# Mutating a minibinder against a MerR-family regulator

The target is a bacterial transcriptional regulator of the MerR family.

Target sequence: MTIGELAKAAGVRISTLRFYERRGLLKPASRSRAGYRRFTEDDAARVRFLRRAQELGFSLEELGMMLALSQRRTVRAGDIAHVGKQKLSEIDERIADLRRVRRALSGLLAAQCIDPNEPCRIVAALADRPARASD

Starting binder sequence: MSEETKKEKEEVIKRLEEVKNEVIEMEKKSKNPGMIKVYEFLRAMLEFIKVETRKDPDVTEEELEEVLELLDFVEKFLERQRNQ

Predicted starting complex, target first:
Amino acid sequence: MTIGELAKAAGVRISTLRFYERRGLLKPASRSRAGYRRFTEDDAARVRFLRRAQELGFSLEELGMMLALSQRRTVRAGDIAHVGKQKLSEIDERIADLRRVRRALSGLLAAQCIDPNEPCRIVAALADRPARASD
Amino acid sequence: MSEETKKEKEEVIKRLEEVKNEVIEMEKKSKNPGMIKVYEFLRAMLEFIKVETRKDPDVTEEELEEVLELLDFVEKFLERQRNQ
């Protein structure tokens, strides 16, 4: 397929594909007799992966290293799987961290301020215990 | 590549498709925009791995084990989300 057809198939702008090509993240599968770049449906899967990875906060450097780490000019399934496991672990840790923060806030919000002339238990808990309040 | 490895390759490709379908189901059910992005990434990653595995006539047993480990990781991740 042409670069324009690839852009449609992957749901990206042609400028994104040219940028990936300049960064070594995308390479034409072949050229036509007229010299035009030719791409395959496999290239569409690669571009969709690259775009979704960027949306999750993979840097272009990380993506370049992952795809260029082969140095064999081919990306292997095992390399992709390894990086995927690392990112999933990072996502799990972030989810766990957010749940810990949520539990701490829920515990503090369950405390009530009774007397305007006394320190609020919520304020006292934040000032005296940097760790989360118990539920 | 040995006949044993060819058979394992086919089983891994089949499992890649099955786990991708589980991700699609989680994506459809999710109301969280951040989690939807995670599921979209997982779907795209699994499809890319399937494409690369299918076209590689010299895929090794070690590489197939790496893919299987990822698939177990993904399934455990999905199960944790179902229990929330």

Every structure and binding effect described here is predicted by computation rather than measured in a laboratory.

## V38W and A44L

Is the V38W/A44L design predicted to hold onto the target as well as the incumbent (the best design so far, here the starting binder)?

Result: No, it is predicted to hold on far less well. In the incumbent's second helix, Val38 rests against target Ile91 and Ala44 against target Arg52. With both enlarged, the binder has no reliable placement. Crowding is a plausible cause, but neither mutation can be singled out, and both are dropped.

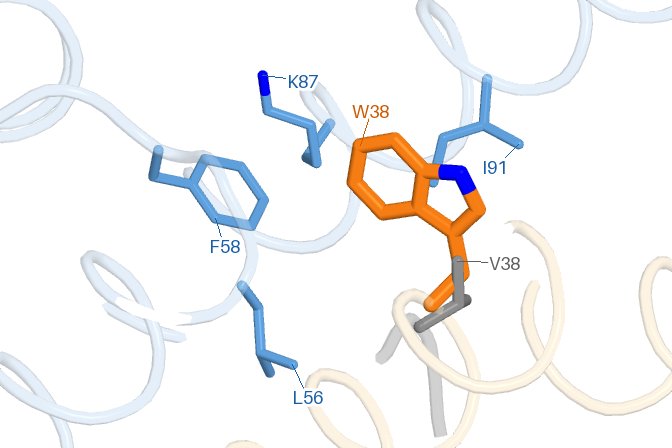
V38W near target Leu56, Phe58, Lys87 and Ile91, with the old side chain gray, the new one orange and target residues blue. Throughout, dashed lines are the polar contacts of just the one model drawn; some don't hold up in repeat predictions, and the text doesn't count them.

## E63K

Should E63K go into the affinity-maturation round?

Result: No; it is predicted to undermine binding severely. Glu63, in the binder's third helix, lies against target Arg76 and forms a salt bridge with it. Lysine would put one positive charge beside another, which may explain why no dependable complex emerges.

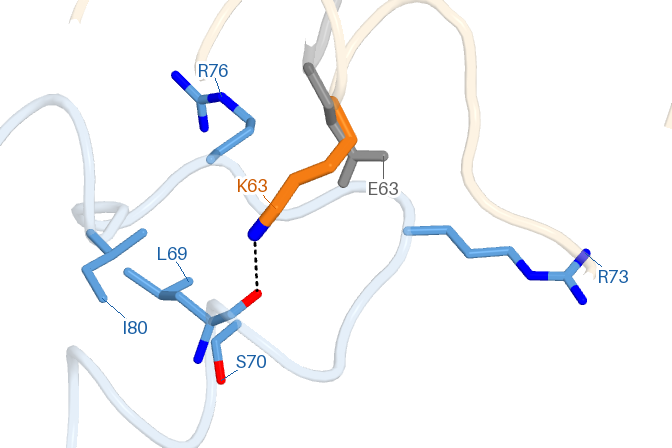
E63K with target Arg73, Arg76 and Ile80.

## E63L

Which is expected to bind the target more tightly, the E63L design or the incumbent?

Result: The incumbent, by a wide predicted margin. Leucine is uncharged, yet this binder's position is also uncertain. Taken together, the two replacements of binder Glu63 suggest that the salt bridge to target Arg76 matters in itself, and that hydrophobic bulk cannot stand in for it.

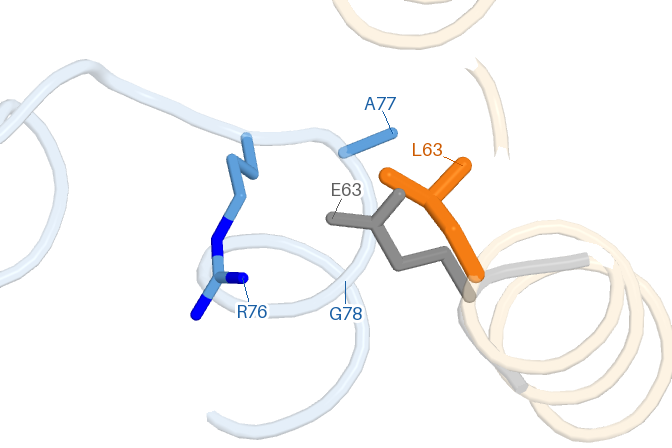
E63L with target Arg76, Ala77 and Gly78.

## V67W

Does V67W leave predicted binding unchanged?

Result: No, predicted binding goes down. Val67, in the binder's third helix, touches target Ala77, and tryptophan reaches Ile80 and Ala81 as well. Binder Glu63 and Glu66 also gain contacts. However, binder Phe48 parts from target Ala45, binder Ile49 parts from target Ala81, and binder Asp56 loses its salt bridge to target Arg76. The large ring seems to win its contacts at its neighbors' expense, and valine stays.

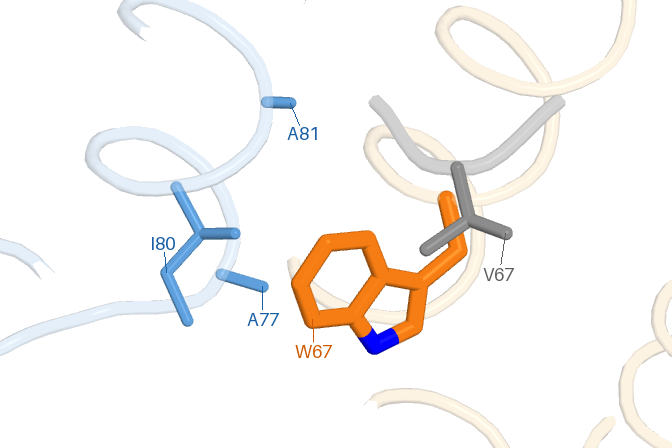
V67W with target Ala77, Ile80 and Ala81.

## V38F

In which direction, if any, does V38F move computed binding?

Result: Downward: computed binding deteriorates. Binder Val38 meets target Ile91, whereas the phenylalanine design cannot be placed with confidence. Since the design carrying tryptophan here also fared poorly, this spot probably suits a compact hydrophobic side chain better than an aromatic ring.

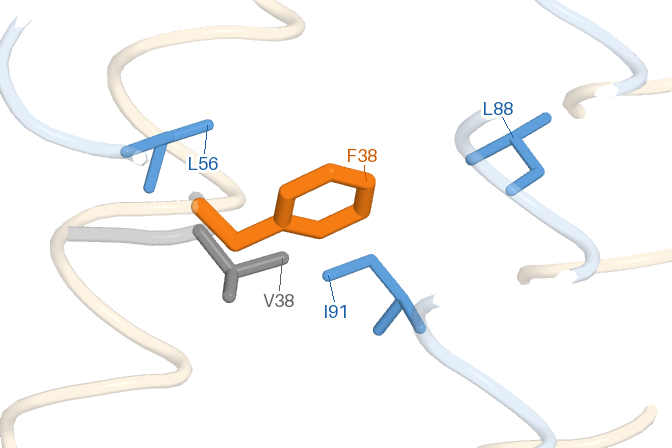
V38F with target Leu56, Leu88 and Ile91.

## K55R

What effect does K55R have on the binder's predicted affinity?

Result: There is no discernible effect on predicted affinity. Lys55, at the end of the binder's second helix, forms a salt bridge with target Asp42. Arginine keeps it and adds packing, but comes close to the like charge of target Arg46. Elsewhere, binder Phe41 gains contact with target Lys87, while binder Glu66 loses its bridge to target Lys85. The gains and losses may cancel, and the incumbent keeps lysine.

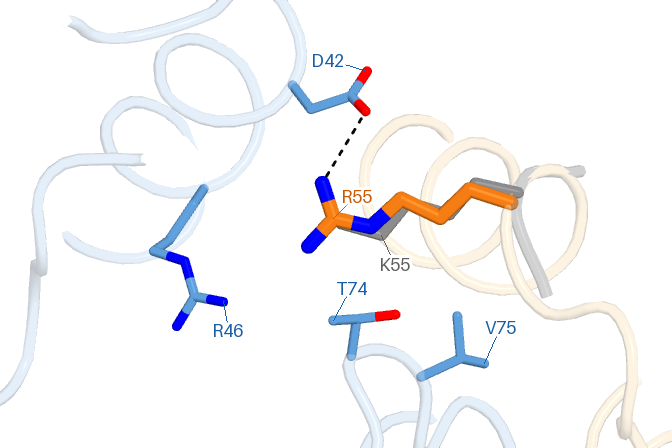
K55R with target Asp42, Arg46, Thr74 and Val75.

## F41Y and E69I

With F41Y and E69I, is the binder expected to hold on as well as before?

Result: No, its predicted hold is much weaker. In the binder's second helix, Phe41 nestles among target Phe49, Arg52, Ala53, Leu56 and Phe58; in its third, Glu69 pairs with target Lys85. Tyrosine brings a hydroxyl to a largely nonpolar pocket, and isoleucine cannot form a salt bridge. Either could explain the lack of a clear binding mode, and neither is kept.

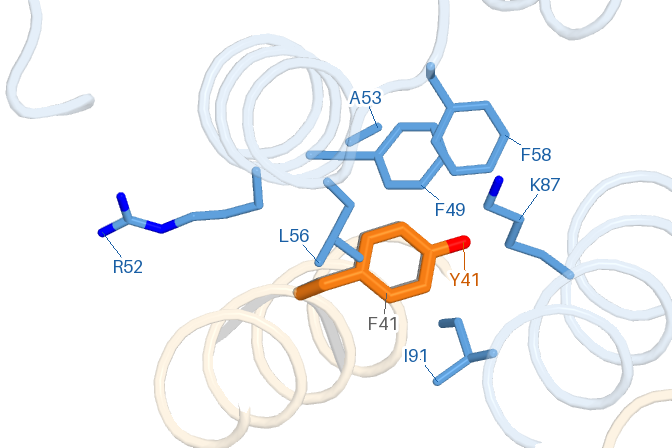
F41Y with target Phe49, Arg52, Ala53, Leu56 and Phe58.

## E66L and R80L

Should E66L and R80L be carried forward?

Result: No; together they are predicted to weaken binding. Both positions supply salt bridges from the third helix, binder Glu66 to target Lys85 and binder Arg80 to target Asp92. Leucines can make neither, and the modelled complex becomes unreliable. Lost charge pairing is a likely cause, though each mutation's share is unknown.

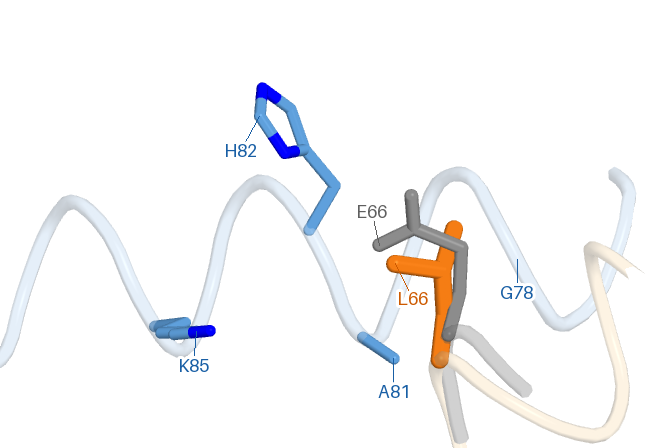
E66L with target Gly78, Ala81, His82 and Lys85.

## F41I and V51Y

Between the F41I/V51Y design and the incumbent, which is predicted to bind more tightly?

Result: The incumbent, and the predicted gap is large. Isoleucine lacks the broad ring with which binder Phe41 fills its pocket, while tyrosine adds bulk where binder Val51 meets target Asp42. The new design has no trustworthy placement, so a cavity at one site and crowding at the other remain guesses.

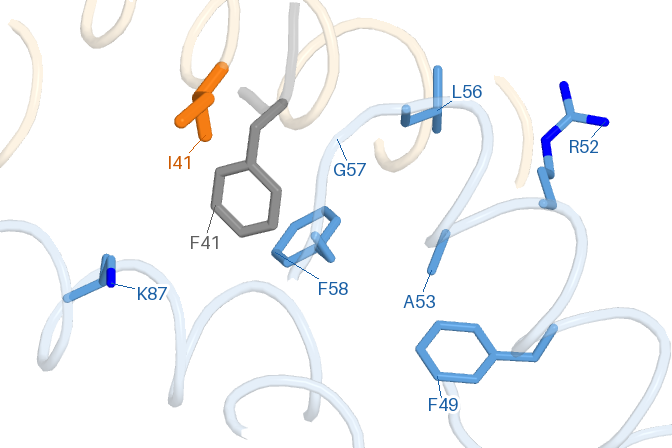
F41I with target Phe49, Arg52, Ala53, Leu56 and Phe58.

## Q81E

Does Q81E leave computed binding unchanged?

Result: Yes, computed binding is about the same. Gln81, late in the binder's third helix, only grazes target Arg99, and glutamate makes no lasting contact. The binder shifts: its Met45 reaches target Ile80, while its Val38, Leu42 and Ile49 lose contacts. A potential charge partner nearby does not guarantee a salt bridge, and Q81E is not adopted.

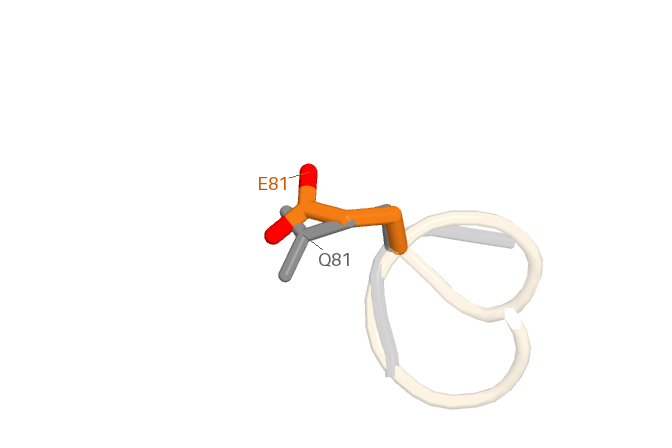
Q81E, with the old binder laid onto the new pose and no target residue close enough to draw.

## F41L and D58A

Which way, if at all, do F41L and D58A move predicted binding?

Result: Downward: predicted binding deteriorates sharply, and the binder finds no settled position. Leucine may fill the pocket around binder Phe41 less completely. Binder Asp58, in the loop between the second and third helices, has a backbone hydrogen bond to target Arg76, and alanine might alter that loop's shape. Each design replacing binder Phe41 has been rejected, but always with a second mutation that could share the blame.

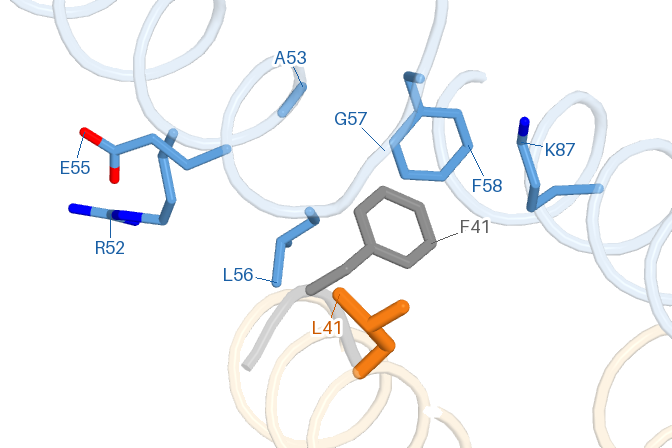
F41L with target Arg52, Ala53, Leu56, Phe58 and Lys87.

## F48E

How does F48E affect modelled affinity?

Result: Modelled affinity decreases. Phe48, in the binder's second helix, lies among target Ala45, Arg46, Phe49, Leu67 and Ile80. Glutamate could in principle pair with the arginine, but no convincing complex appears. Removing the ring and placing a charge among mostly nonpolar neighbors probably costs too much, and the mutation is discarded.

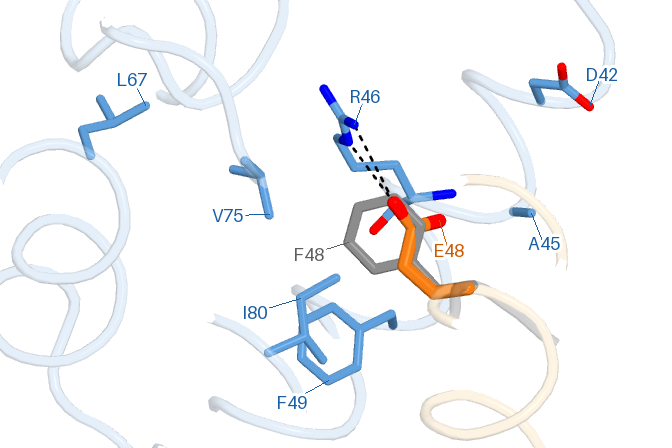
F48E with target Ala45, Arg46, Phe49, Leu67 and Ile80.

## K37T

Is the K37T design predicted to grip the target as well as the incumbent does?

Result: No, its predicted grip is far weaker. Binder Lys37 only brushes target Leu56, yet with threonine the binding arrangement becomes uncertain. The contacts do not explain so large a loss. Threonine is less suited to helices than lysine and might unsettle the second helix. Lysine stays.

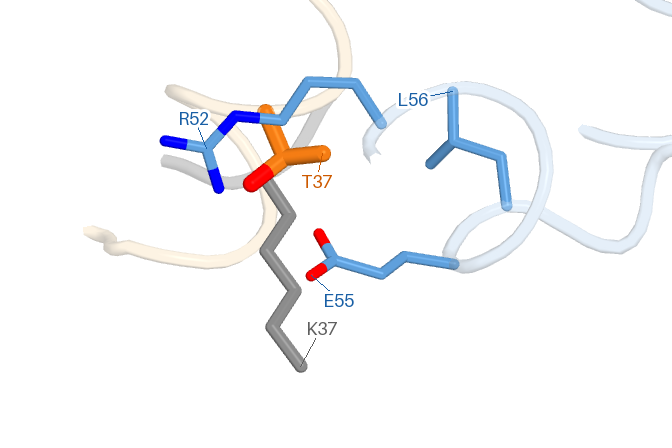
K37T with target Arg52, Glu55 and Leu56.

## E40L

Should E40L be taken into affinity maturation?

Result: Yes; it is predicted to boost binding. Glu40, in the binder's second helix, leans on target Arg52 but also sits near the negative charge of target Glu55. Leucine keeps the arginine contact without that like-charge pairing, although binder Phe48 loses touch with target Ala45. Relief of repulsion is a reasonable explanation. The E40L design becomes the incumbent.

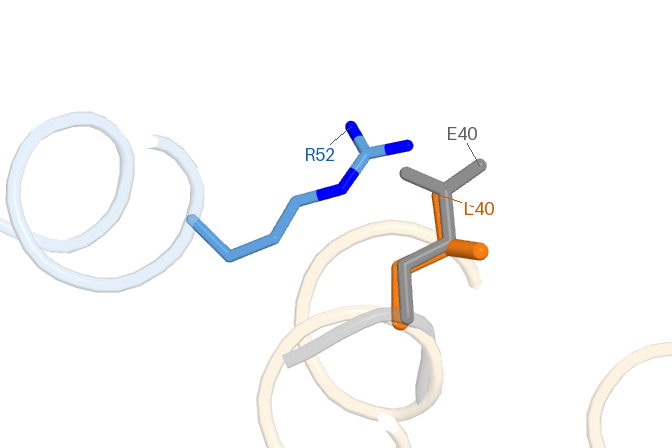
E40L with target Arg52.

## E47F

Which has the tighter computed binding, the E47F design or the incumbent?

Result: The incumbent is computed to bind far more tightly. Glu47, in the binder's second helix, hardly reaches target Ala45, and phenylalanine leaves the binder without a well-defined position. That marginal contact does not account for the loss. As at binder Lys37, a residue can matter while making little contact.

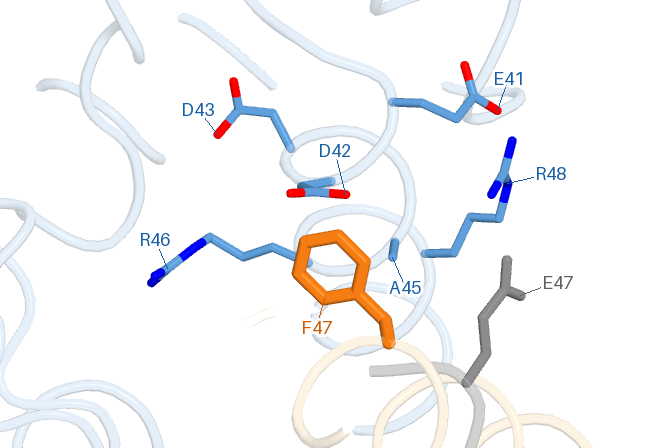
E47F, laid onto the earlier design's pose, with target Asp42, Ala45, Arg46 and Arg48.

## F48Y and D56P

Do F48Y and D56P leave predicted binding unchanged?

Result: No, predicted binding falls steeply. The incumbent's Phe48 sits against target Arg46, Phe49 and Ile80, and its loop residue Asp56 forms a salt bridge with target Arg76. Tyrosine adds a hydroxyl, while proline removes a charge and constrains the backbone. The resulting complex is too uncertain to read, and this pair alone cannot show which change is responsible. The incumbent stands.

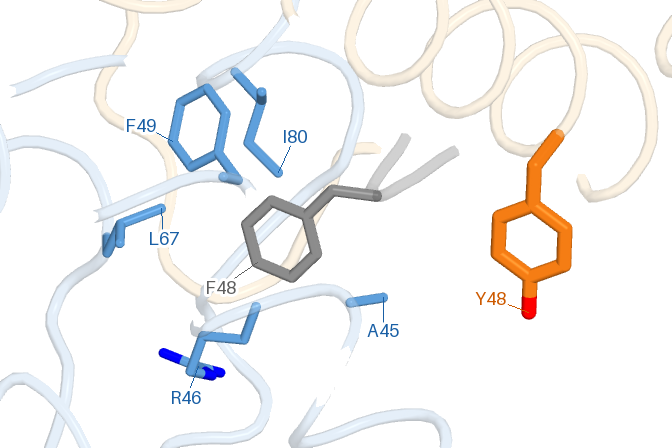
F48Y, laid onto the earlier design's pose, with target Ala45, Arg46, Phe49, Leu67 and Ile80.

## F48Y and E52I

In which direction, if any, do F48Y and E52I shift modelled binding?

Result: Upward: modelled binding improves. Binder Tyr48 retains the old ring's contacts, reaches target Ala45 and forms a hydrogen bond to target Arg46. Binder Glu52 only skims target Arg46, Val75 and Ile80, whereas isoleucine settles against target Val75, Arg76 and Ala77. Relative to the incumbent, binder Lys55 gains a salt bridge to target Asp42, and binder Glu63 loses contact with target Gly78.

The hydrogen bond and the nonpolar packing may both help, but neither mutation is tested alone. Because tyrosine is accommodated here, D56P becomes the likelier cause of the previous loss. F48Y and E52I join E40L in the incumbent.

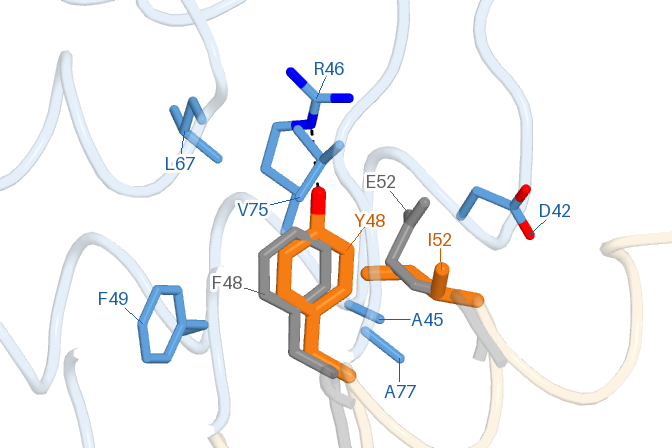
F48Y and E52I with target Ala45, Arg46, Phe49, Val75 and Ala77.

## M45V

What does M45V do to predicted affinity?

Result: Predicted affinity increases greatly. Met45, in the binder's second helix, touches target Phe49 and Gly84, and valine touches the same residues. Nearby, binder Phe41 exchanges its contact with target Phe49 for one with Gly84. These small changes do not readily explain the size of the gain, though a shorter, less flexible side chain may let the surfaces fit more snugly. M45V is kept.

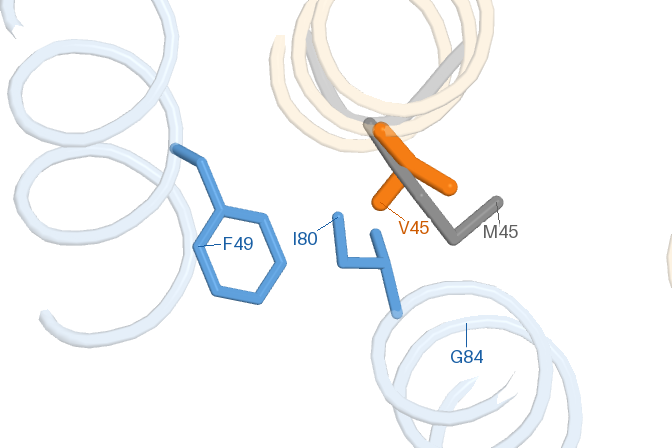
M45V with target Phe49, Ile80 and Gly84.

## E40L, M45V, F48Y and E52I together

The best design overall carries E40L, M45V, F48Y and E52I. It is predicted to bind far better than the starting binder, and its interface is modelled with confidence.

Final binder sequence: MSEETKKEKEEVIKRLEEVKNEVIEMEKKSKNPGMIKVYLFLRAVLEYIKVITRKDPDVTEEELEEVLELLDFVEKFLERQRNQ

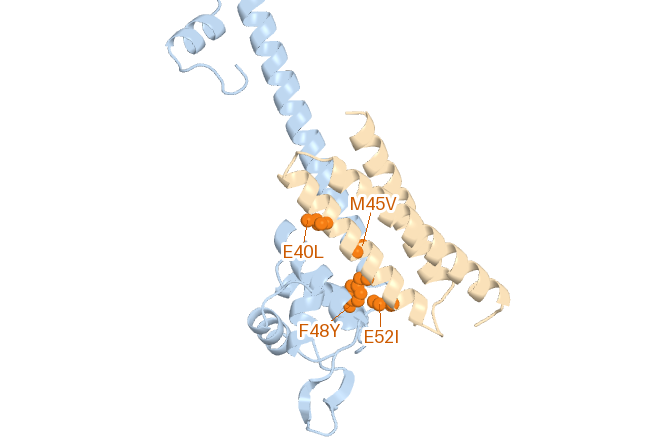
The whole final complex, with the target pale blue, the binder pale orange and the side chains that differ from the start as orange spheres.

## What this target wants from a binder

The predictions favor a largely hydrophobic face on the binder's second helix, with side chains sized to their sites. Binder Phe41 occupies the pocket by target Leu56 and Phe58. Binder Tyr48 lies against target Phe49 and hydrogen-bonds to Arg46, and is favored in combination with binder Ile52. Compact valines suit binder positions 38 and 45, and uncharged leucine suits position 40, near target Glu55. On the third helix, binder Leu70, Phe73 and Phe77 extend the packing, though no design tests them.

Around this core, the predictions favor complementary charges: binder Asp56 and Glu63 facing target Arg76, binder Glu69 facing target Lys85, binder Arg80 facing target Asp92, and lysine or arginine at binder position 55 facing target Asp42. The evidence is most direct for binder Glu63.

In the binder, the predictions argue against large rings at positions 38, 47 and 67, a negative charge at 48, threonine at 37 and loss of the acid at 63. Replacing Phe41, putting proline at 56 or stripping charges from 66, 69 and 80 also looks risky, although those warnings rest only on paired mutations.